Engineer: The target is the UPF0102 protein H9690_06360 from Bacillota, possibly just one domain of it: MNNKTKGDSGERIAENYLKSKGYRIVDRNFRTREGEIDIIAANDGYLVFVEVKERFSDKYGYAAEAVGLRKQNKISQVASQYIKKYRYFDVNVRFDVIEVYFDEKRIEHIENAFDSFLRY

The starting design is an antibody Fv: VH: QVQLKESGPGLVAPSQSLSITCTVSGFSLTEYDVHWVRQPPGKGLEWLGMMYAKNLESYNSALKSRLSISKDNSKSQVFLKMNSLQTDDTAMYYCASMNSDDDTASDYWGQGTSVTVSS VL: DIVMTQSPSSLAMSVGQKVTMNCKSSQSLLGVLGEYYILAWYQQKPGQSPKLLIYFASRRASGVPDRFIGSGSGTDFTLTISSVEAEDLADYFCQQGASTSYTFGGGTKVEIK

Folding the sequences together gives this model.
Amino acid sequence: MNNKTKGDSGERIAENYLKSKGYRIVDRNFRTREGEIDIIAANDGYLVFVEVKERFSDKYGYAAEAVGLRKQNKISQVASQYIKKYRYFDVNVRFDVIEVYFDEKRIEHIENAFDSFLRY
Amino acid sequence: QVQLKESGPGLVAPSQSLSITCTVSGFSLTEYDVHWVRQPPGKGLEWLGMMYAKNLESYNSALKSRLSISKDNSKSQVFLKMNSLQTDDTAMYYCASMNSDDDTASDYWGQGTSVTVSS
Amino acid sequence: DIVMTQSPSSLAMSVGQKVTMNCKSSQSLLGVLGEYYILAWYQQKPGQSPKLLIYFASRRASGVPDRFIGSGSGTDFTLTISSVEAEDLADYFCQQGASTSYTFGGGTKVEIK
Repeated sequence: MNNKTKGDSGERIAENYLKSKGYRIVDRNFRTREGEIDIIAANDGYLVFVEVKERFSDKYGYAAEAVGLRKQNKISQVASQYIKKYRYFDVNVRFDVIEVYFDEKRIEHIENAFDSFLRY
Repeated sequence: QVQLKESGPGLVAPSQSLSITCTVSGFSLTEYDVHWVRQPPGKGLEWLGMMYAKNLESYNSALKSRLSISKDNSKSQVFLKMNSLQTDDTAMYYCASMNSDDDTASDYWGQGTSVTVSS
Repeated sequence: DIVMTQSPSSLAMSVGQKVTMNCKSSQSLLGVLGEYYILAWYQQKPGQSPKLLIYFASRRASGVPDRFIGSGSGTDFTLTISSVEAEDLADYFCQQGASTSYTFGGGTKVEIK
């Protein structure tokens, strides 16, 4: 089985989880030269940029590691490009992480997983 | 050529609902936002709400409980619904789109549709 | 809500004169990215739909003559018509889009003597 099939499954699971919590899915897999945002959702007056992390088990300890600063910077750059393209200058924004644990069939949703430098 | 045209009921009784359709041509609703704006006779402009290209909407906070905006991308139509009309909802109702990037912007407005709320 | 206050409510000018009108917001209009003030100016001639003149506080919309100049930052913004023409008879409105509930100012009516 290829990694794309597992990745698609994790993102679909994350999307269904978000819908079950009342989120609206605005966009998926938004790509630029700088990187990609997996899921873009709206909830409670926020535009939420979601990074999906796929895990098979958390027994290794490293599976729960936060999104690194380099990845945070890339996500912030892509989010800025999305905001400019679709004119979302007027919304509050939030960056979330969803961890999908396939073996445990479990989801961890980390709201406000990191801050961004979108605002100056 | 970009065009927007509002189609509405003209006359509405108090306490009833208003439904207005904005039909667009010359652009895709998947790429451009559509705004709703009204203007009471002899008065200024009041923003009502918008439909973002990506199927998210926002509303004038003072009117939010009475408003609903939706769209049908395949029909190139945006819909405004307003509940519980009163006589002070009498106005010209416009739909408009904004086309912008970092370097330039253009806007396009319908000619408006007049709505009178009277018993 | 962000309250938008325009002044003056009306003015009358002769052709060739400089027209200045002001727009003040109750909060900063700096957008979420911190690059632009999300402030627009619209012109509405008698019997017509509004037309965008200025966006991002200072950028002219497509086809807008050079005599229309937007300026300002933070909460204080100005529309200037450097040399007014007879066709500039209109109402002028500022609008903020820096929050999810957009608001217009009350307008400035420009008359030509």

How does it sit, numbering sequentially along the heavy chain (HC), light chain (LC) and target?

Analyst: The structures and outcomes here are all computed, not measured. In CDR-H2, HC Lys54 and Glu57 form salt bridges with target Asp27 and Arg24, while HC Tyr52 and Leu56 lie against target Tyr88. HC Asp33 pairs with target Arg87. In CDR-L1, LC Val32 and Leu33 cover target Ile83 and Phe89, and CDR-L3 rests against target Asp90.

Engineer: Round one is HC Lys54 to Glu with LC Gly31 to Arg. Does it retain, exceed or fall short of the starting binding?

Analyst: It falls far short in the prediction, with no reliable pose. Glutamate would put a like charge beside target Asp27, the lysine's partner, and arginine adds bulk where glycine grazes target Phe89. Either could be responsible.

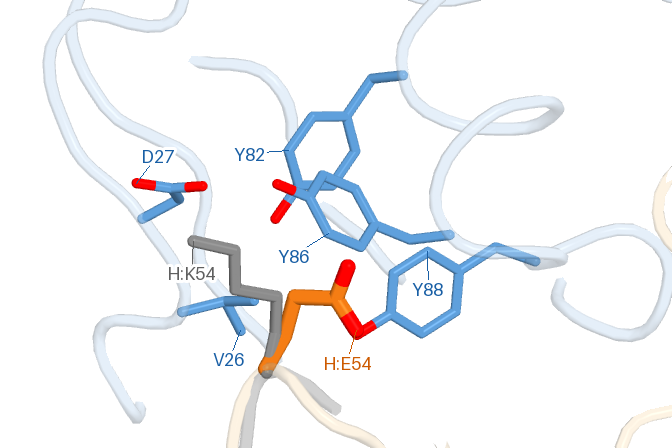
HC Lys54 to Glu, overlaid on the starting pose near target Val26, Asp27 and Tyr86, with the old side chain gray, the new orange and the target's residues blue. Only one of the repeated predictions is pictured each time, with dashes for its possible hydrogen bonds; the text goes by what most predictions agree on, which may be fewer bonds.

Engineer: Does LC Leu33 to Ser strengthen or weaken the complex?

Analyst: It weakens the modelled complex greatly, and no placement is trustworthy. Leucine nestles among target Ser80, Ile83 and Lys84 on a helix, plus Phe89 and Leu118. Small, polar serine probably cannot fill that largely hydrophobic patch.

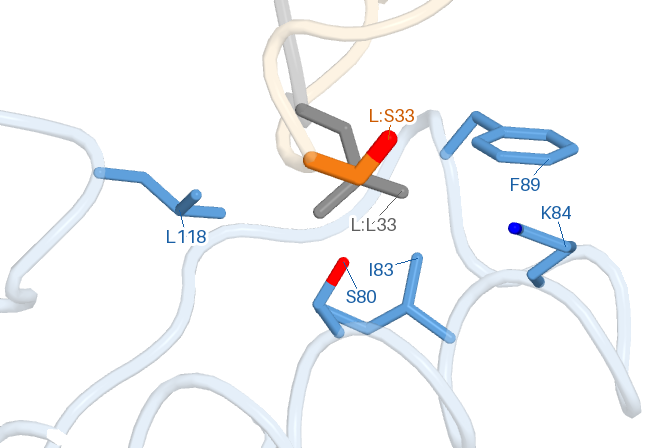
LC Leu33 to Ser, with target Ile83, Lys84, Phe89 and Leu118.

Engineer: Sort LC Glu35 to Ile: stronger binder, weaker binder or no change?

Analyst: No real change is predicted. This CDR-L1 position trades a salt bridge with target Lys84 for packing against target Tyr120, perhaps an even exchange. The starting design remains the incumbent, our best so far.

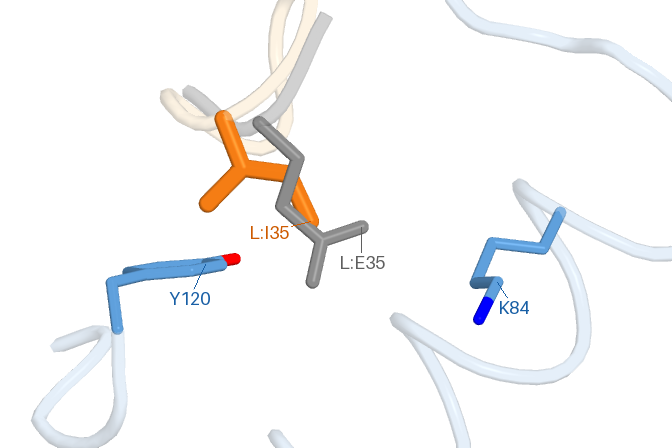
LC Glu35 to Ile, with target Lys84 and Tyr120.

Engineer: Do HC Asp33 to Ser, HC Leu56 to Lys and LC Gly34 to His make a weaker binder?

Analyst: Yes, a far weaker one by prediction, without a dependable pose. Serine removes the charge facing target Arg87, lysine brings charge to the nonpolar contact with target Ala42 and Tyr88, and histidine adds bulk near target Tyr120. Their effects cannot be separated.

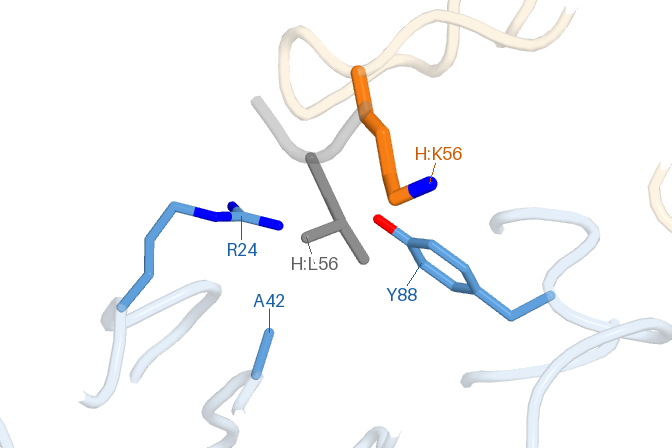
HC Leu56 to Lys, with target Arg24, Ala42 and Tyr88.

Engineer: Judge LC Gly97 to Ser with LC Ser99 to Gly. Does binding drop?

Analyst: Yes, predicted binding drops. Both CDR-L3 positions only brush target Asp90, before and after. LC Tyr102 gains a hydrogen bond to that aspartate while LC Thr100 stops packing against it, which does not clearly explain the loss.

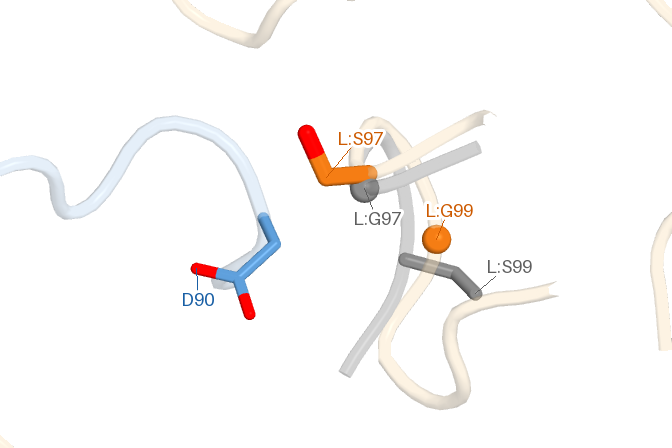
LC Gly97 to Ser and LC Ser99 to Gly, with target Asp90.

Engineer: Is HC Lys54 to Tyr an upgrade?

Analyst: No, it's a large predicted downgrade, with no credible pose. Tyrosine could in principle pack against target Val26 and Tyr86 as lysine does, but cannot form the salt bridge to Asp27. Together with round one, this suggests the positive charge matters.

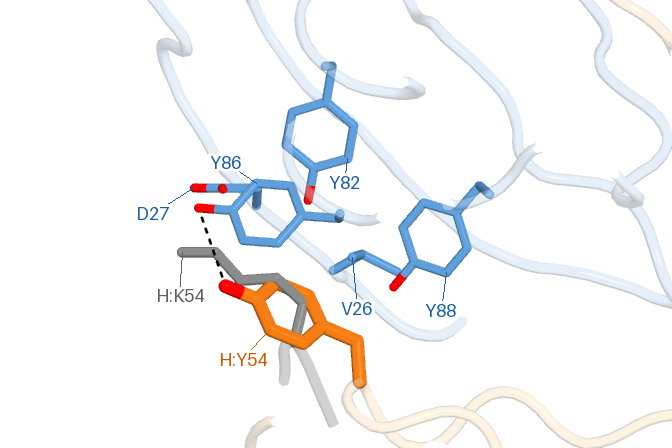
HC Lys54 to Tyr, with target Val26, Asp27 and Tyr86.

Engineer: How does HC Leu56 to Phe compare with the incumbent?

Analyst: It exceeds it in predicted binding and becomes the incumbent. The ring keeps leucine's contacts with target Ala42 and Tyr88 and reaches Arg24, Val26 and Leu47, probably covering these strands more fully. Elsewhere, HC Lys64 in the framework gains a salt bridge to target Asp44, while the HC Asp33 bridge to target Arg87 and the HC Tyr52 hydrogen bond to target Asp90 disappear.

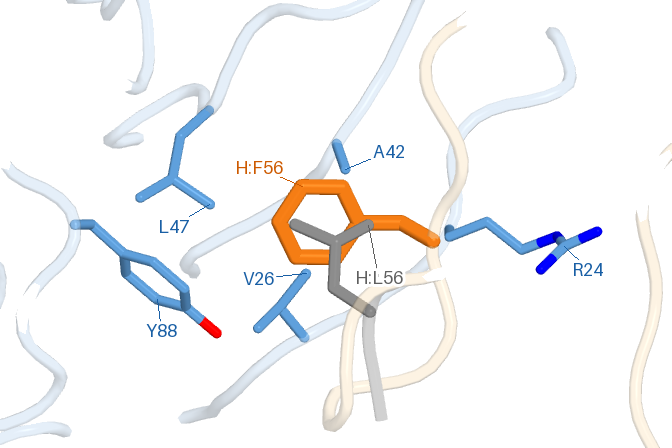
HC Leu56 to Phe, with target Arg24, Val26, Ala42, Leu47 and Tyr88.

Engineer: Does LC Ser99 to Gly alone strengthen or weaken the complex?

Analyst: Neither, in the model, so the incumbent stays. Glycine turns a glancing contact with target Asn92 into a backbone hydrogen bond. Possibly offsetting that, LC Thr100 loses its packing on target Asn92, and HC Ser100 its hydrogen bond to target Arg87.

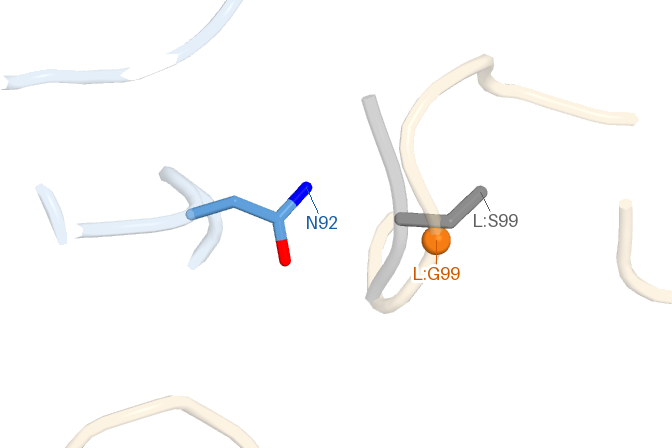
LC Ser99 to Gly, with target Asn92.

Engineer: Which bin takes LC Gly97 to Thr?

Analyst: Weaker binder, as predicted. Threonine only skims target Asp90, just as glycine does, and HC Phe56 loses contact with target Arg24. With round five, this hints that the loop accommodates a side chain here poorly.

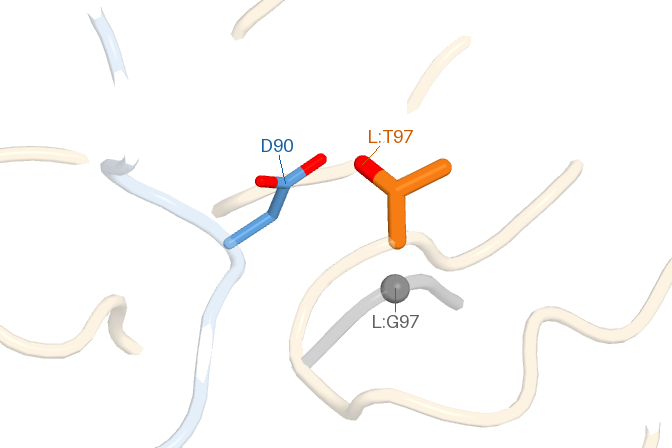
LC Gly97 to Thr, with target Asp90.

Engineer: Does LC Glu35 to Ile make the current incumbent a weaker binder?

Analyst: Yes, it is predicted to be weaker. Glutamate now only grazes target Lys84 and Phe89. Isoleucine again reaches target Tyr120, but HC Phe56 slips off target Arg24. This mutation is neutral in round three, so its effect seems to depend on the surrounding design.

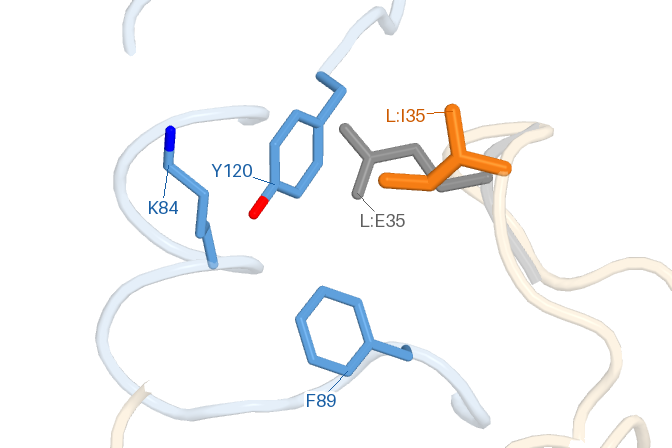
LC Glu35 to Ile, with target Lys84, Phe89 and Tyr120.

Engineer: Judge HC Phe56 to Glu. Does binding drop?

Analyst: Yes, expected binding drops sharply, and the pose becomes uncertain. A carboxylate replaces the ring lying against target Val26, Ala42, Leu47 and Tyr88. Even with target Arg24 nearby, this surface appears to prefer a hydrophobic partner.

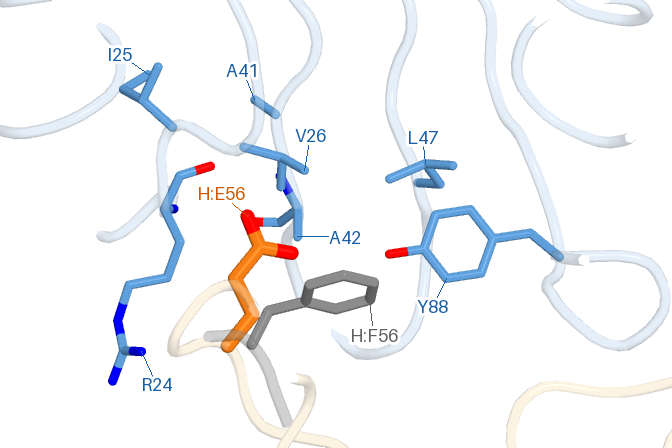
HC Phe56 to Glu, overlaid on the incumbent's pose near target Arg24, Val26, Ala42 and Tyr88.

Engineer: Is LC Ile38 to Leu with LC Thr100 to Gly an upgrade?

Analyst: Yes, it's a predicted upgrade, and both are carried forward. Leucine keeps isoleucine's contacts with target Phe89 and Asp90. Glycine gives up threonine's packing on target Gly45, Tyr46 and Asn92 for a backbone-to-backbone hydrogen bond with Asp90. LC Ser99 and HC Tyr52 gain hydrogen bonds to target Asn92 and Asp90 respectively, though CDR-H2 sheds some other contacts. Glycine may let the loop settle closer, but neither mutation is isolated.

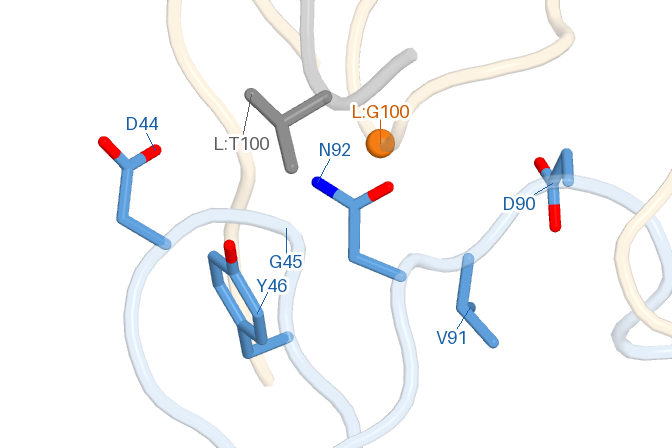
LC Thr100 to Gly, with target Gly45, Tyr46, Asp90 and Asn92.

Engineer: Take LC Glu35 to Ile, LC Phe56 to Asn and LC Ser99 to Gly together. Do they retain, exceed or fall short of the incumbent's binding?

Analyst: They exceed it in the prediction, and all three enter the incumbent. Isoleucine packs against target Phe89 and Tyr120, where glutamate makes little contact. In CDR-L2, asparagine has no stable contact, whereas phenylalanine brushes target Arg87 and Phe89. Glycine keeps the backbone bond to target Asn92. LC Val32 and Leu33 also reach target Val91 and Arg119 respectively. Fuller CDR-L1 packing may explain the gain, but the credit belongs to the combination.

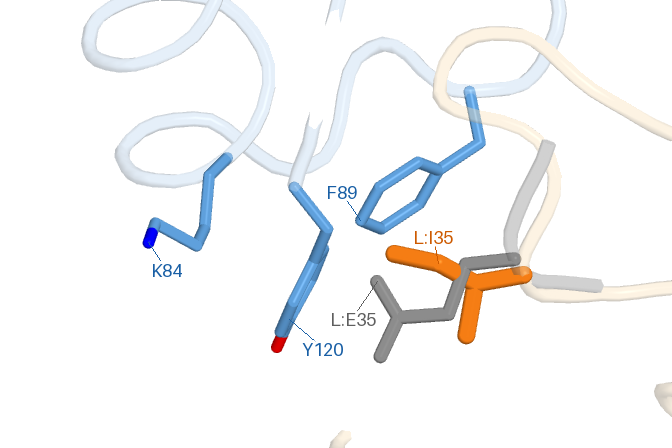
LC Glu35 to Ile, with target Lys84, Phe89 and Tyr120.

Engineer: Does LC Leu33 to Gln strengthen or weaken the complex?

Analyst: It weakens the predicted complex severely, and the antibody docks differently. Glutamine leaves leucine's patch around target Ile83, Phe89 and Leu118, hydrogen bonding instead to target Val26, Asp27 and Tyr86. Since glutamine is no smaller than leucine, the patch probably needs hydrophobicity as well as bulk.

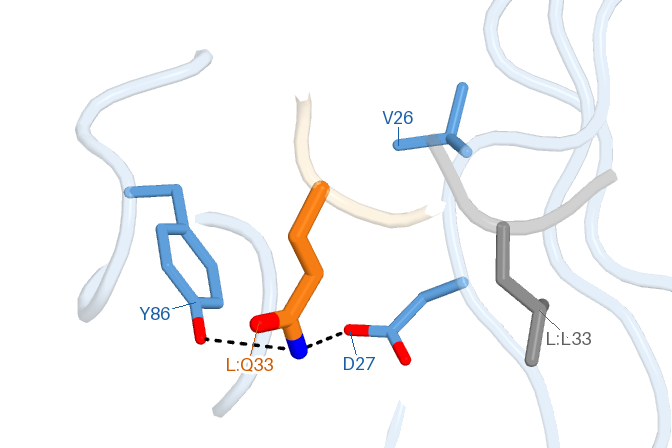
LC Leu33 to Gln in superimposed designs, with target Val26, Asp27 and Tyr86.

Engineer: Which bin takes LC Ile35 to Glu with LC Gly99 to Ser?

Analyst: Weaker binder, by a wide predicted margin and in another pose. The packing on target Phe89 and Tyr120 vanishes, and serine bonds to the backbone of target Ser20 rather than to Asn92. These reversions leave only LC Asn56 from round thirteen, so it apparently needs one or both of its companions.

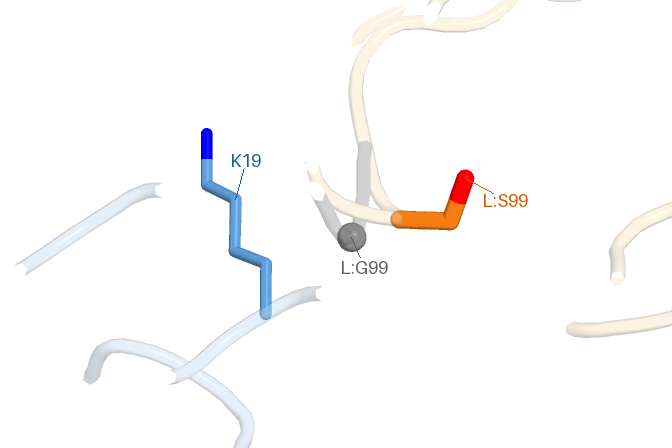
LC Gly99 to Ser in superimposed designs, with target Lys19.

Engineer: Do LC Leu33 to Ser and LC Ser101 to Thr make a weaker binder?

Analyst: Yes, far weaker in the model, with a changed pose. Neither new residue keeps a steady contact. LC Ser101 only skims target Asp90, whereas leucine fills the hydrophobic patch, so round two makes losing the leucine the likelier cause.

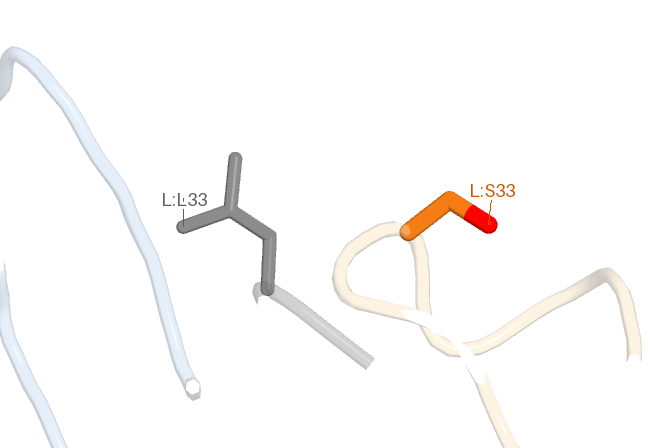
LC Leu33 to Ser in superimposed designs, with no target residue near enough to draw.

Engineer: Judge HC Asp102 to Glu, LC Gly97 to Asp and LC Gly99 to Leu. Does binding drop?

Analyst: Yes, computed binding drops steeply, with no convincing pose. Glutamate lengthens the CDR-H3 side chain paired with target Arg87, the new aspartate could repel target Asp90, and leucine could crowd the backbone bond to target Asn92. No single cause is established.

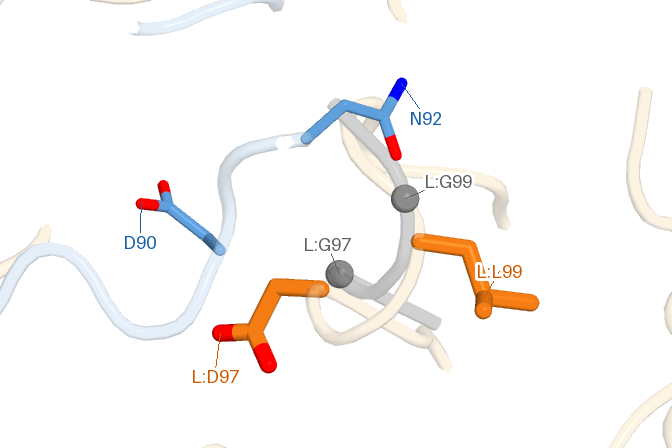
LC Gly99 to Leu and LC Gly97 to Asp, overlaid on the incumbent's pose near target Asp90 and Asn92.

Engineer: Which design is best overall?

Analyst: The one from round thirteen: VH: QVQLKESGPGLVAPSQSLSITCTVSGFSLTEYDVHWVRQPPGKGLEWLGMMYAKNFESYNSALKSRLSISKDNSKSQVFLKMNSLQTDDTAMYYCASMNSDDDTASDYWGQGTSVTVSS VL: DIVMTQSPSSLAMSVGQKVTMNCKSSQSLLGVLGIYYLLAWYQQKPGQSPKLLIYNASRRASGVPDRFIGSGSGTDFTLTISSVEAEDLADYFCQQGAGGSYTFGGGTKVEIK

It carries HC Phe56 and LC Ile35, Leu38, Asn56, Gly99 and Gly100. Its interface is confidently modelled, and its predicted binding is far better than the start's.

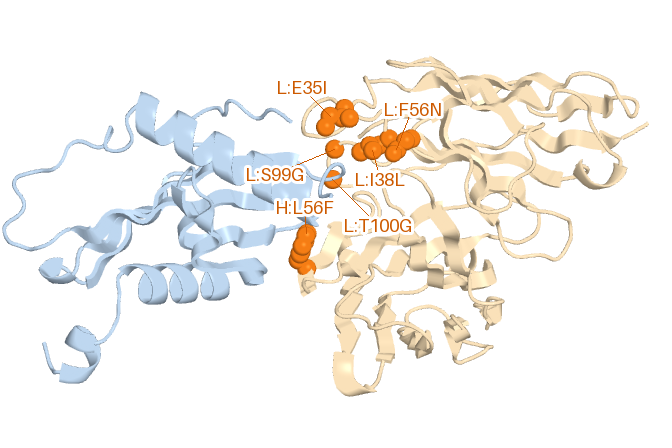
The whole final complex, with the target pale blue, the binder pale orange and side chains differing from the start as orange spheres.

Engineer: So what does this target want from a binder?

Analyst: The predictions favor two hydrophobic anchors: leucine at LC 33 against target Ile83, Phe89 and Leu118, and phenylalanine at HC 56 across target Val26, Ala42 and Tyr88. They also favor a positive charge at HC 54, facing target Asp27. Acidic HC Glu57 and Asp102 meet target Arg24 and Arg87, though neither is tested alone.

Along the target stretch from Phe89 to Asn92, the favored design uses backbone hydrogen bonds from LC Val32, Gly99 and Gly100, with HC Tyr52 and LC Tyr102 bonding to target Asp90. Isoleucine at LC 35 is favored only in combination. The predictions argue against polar or charged residues at either anchor, replacing HC Lys54, and adding a side chain at LC Gly97.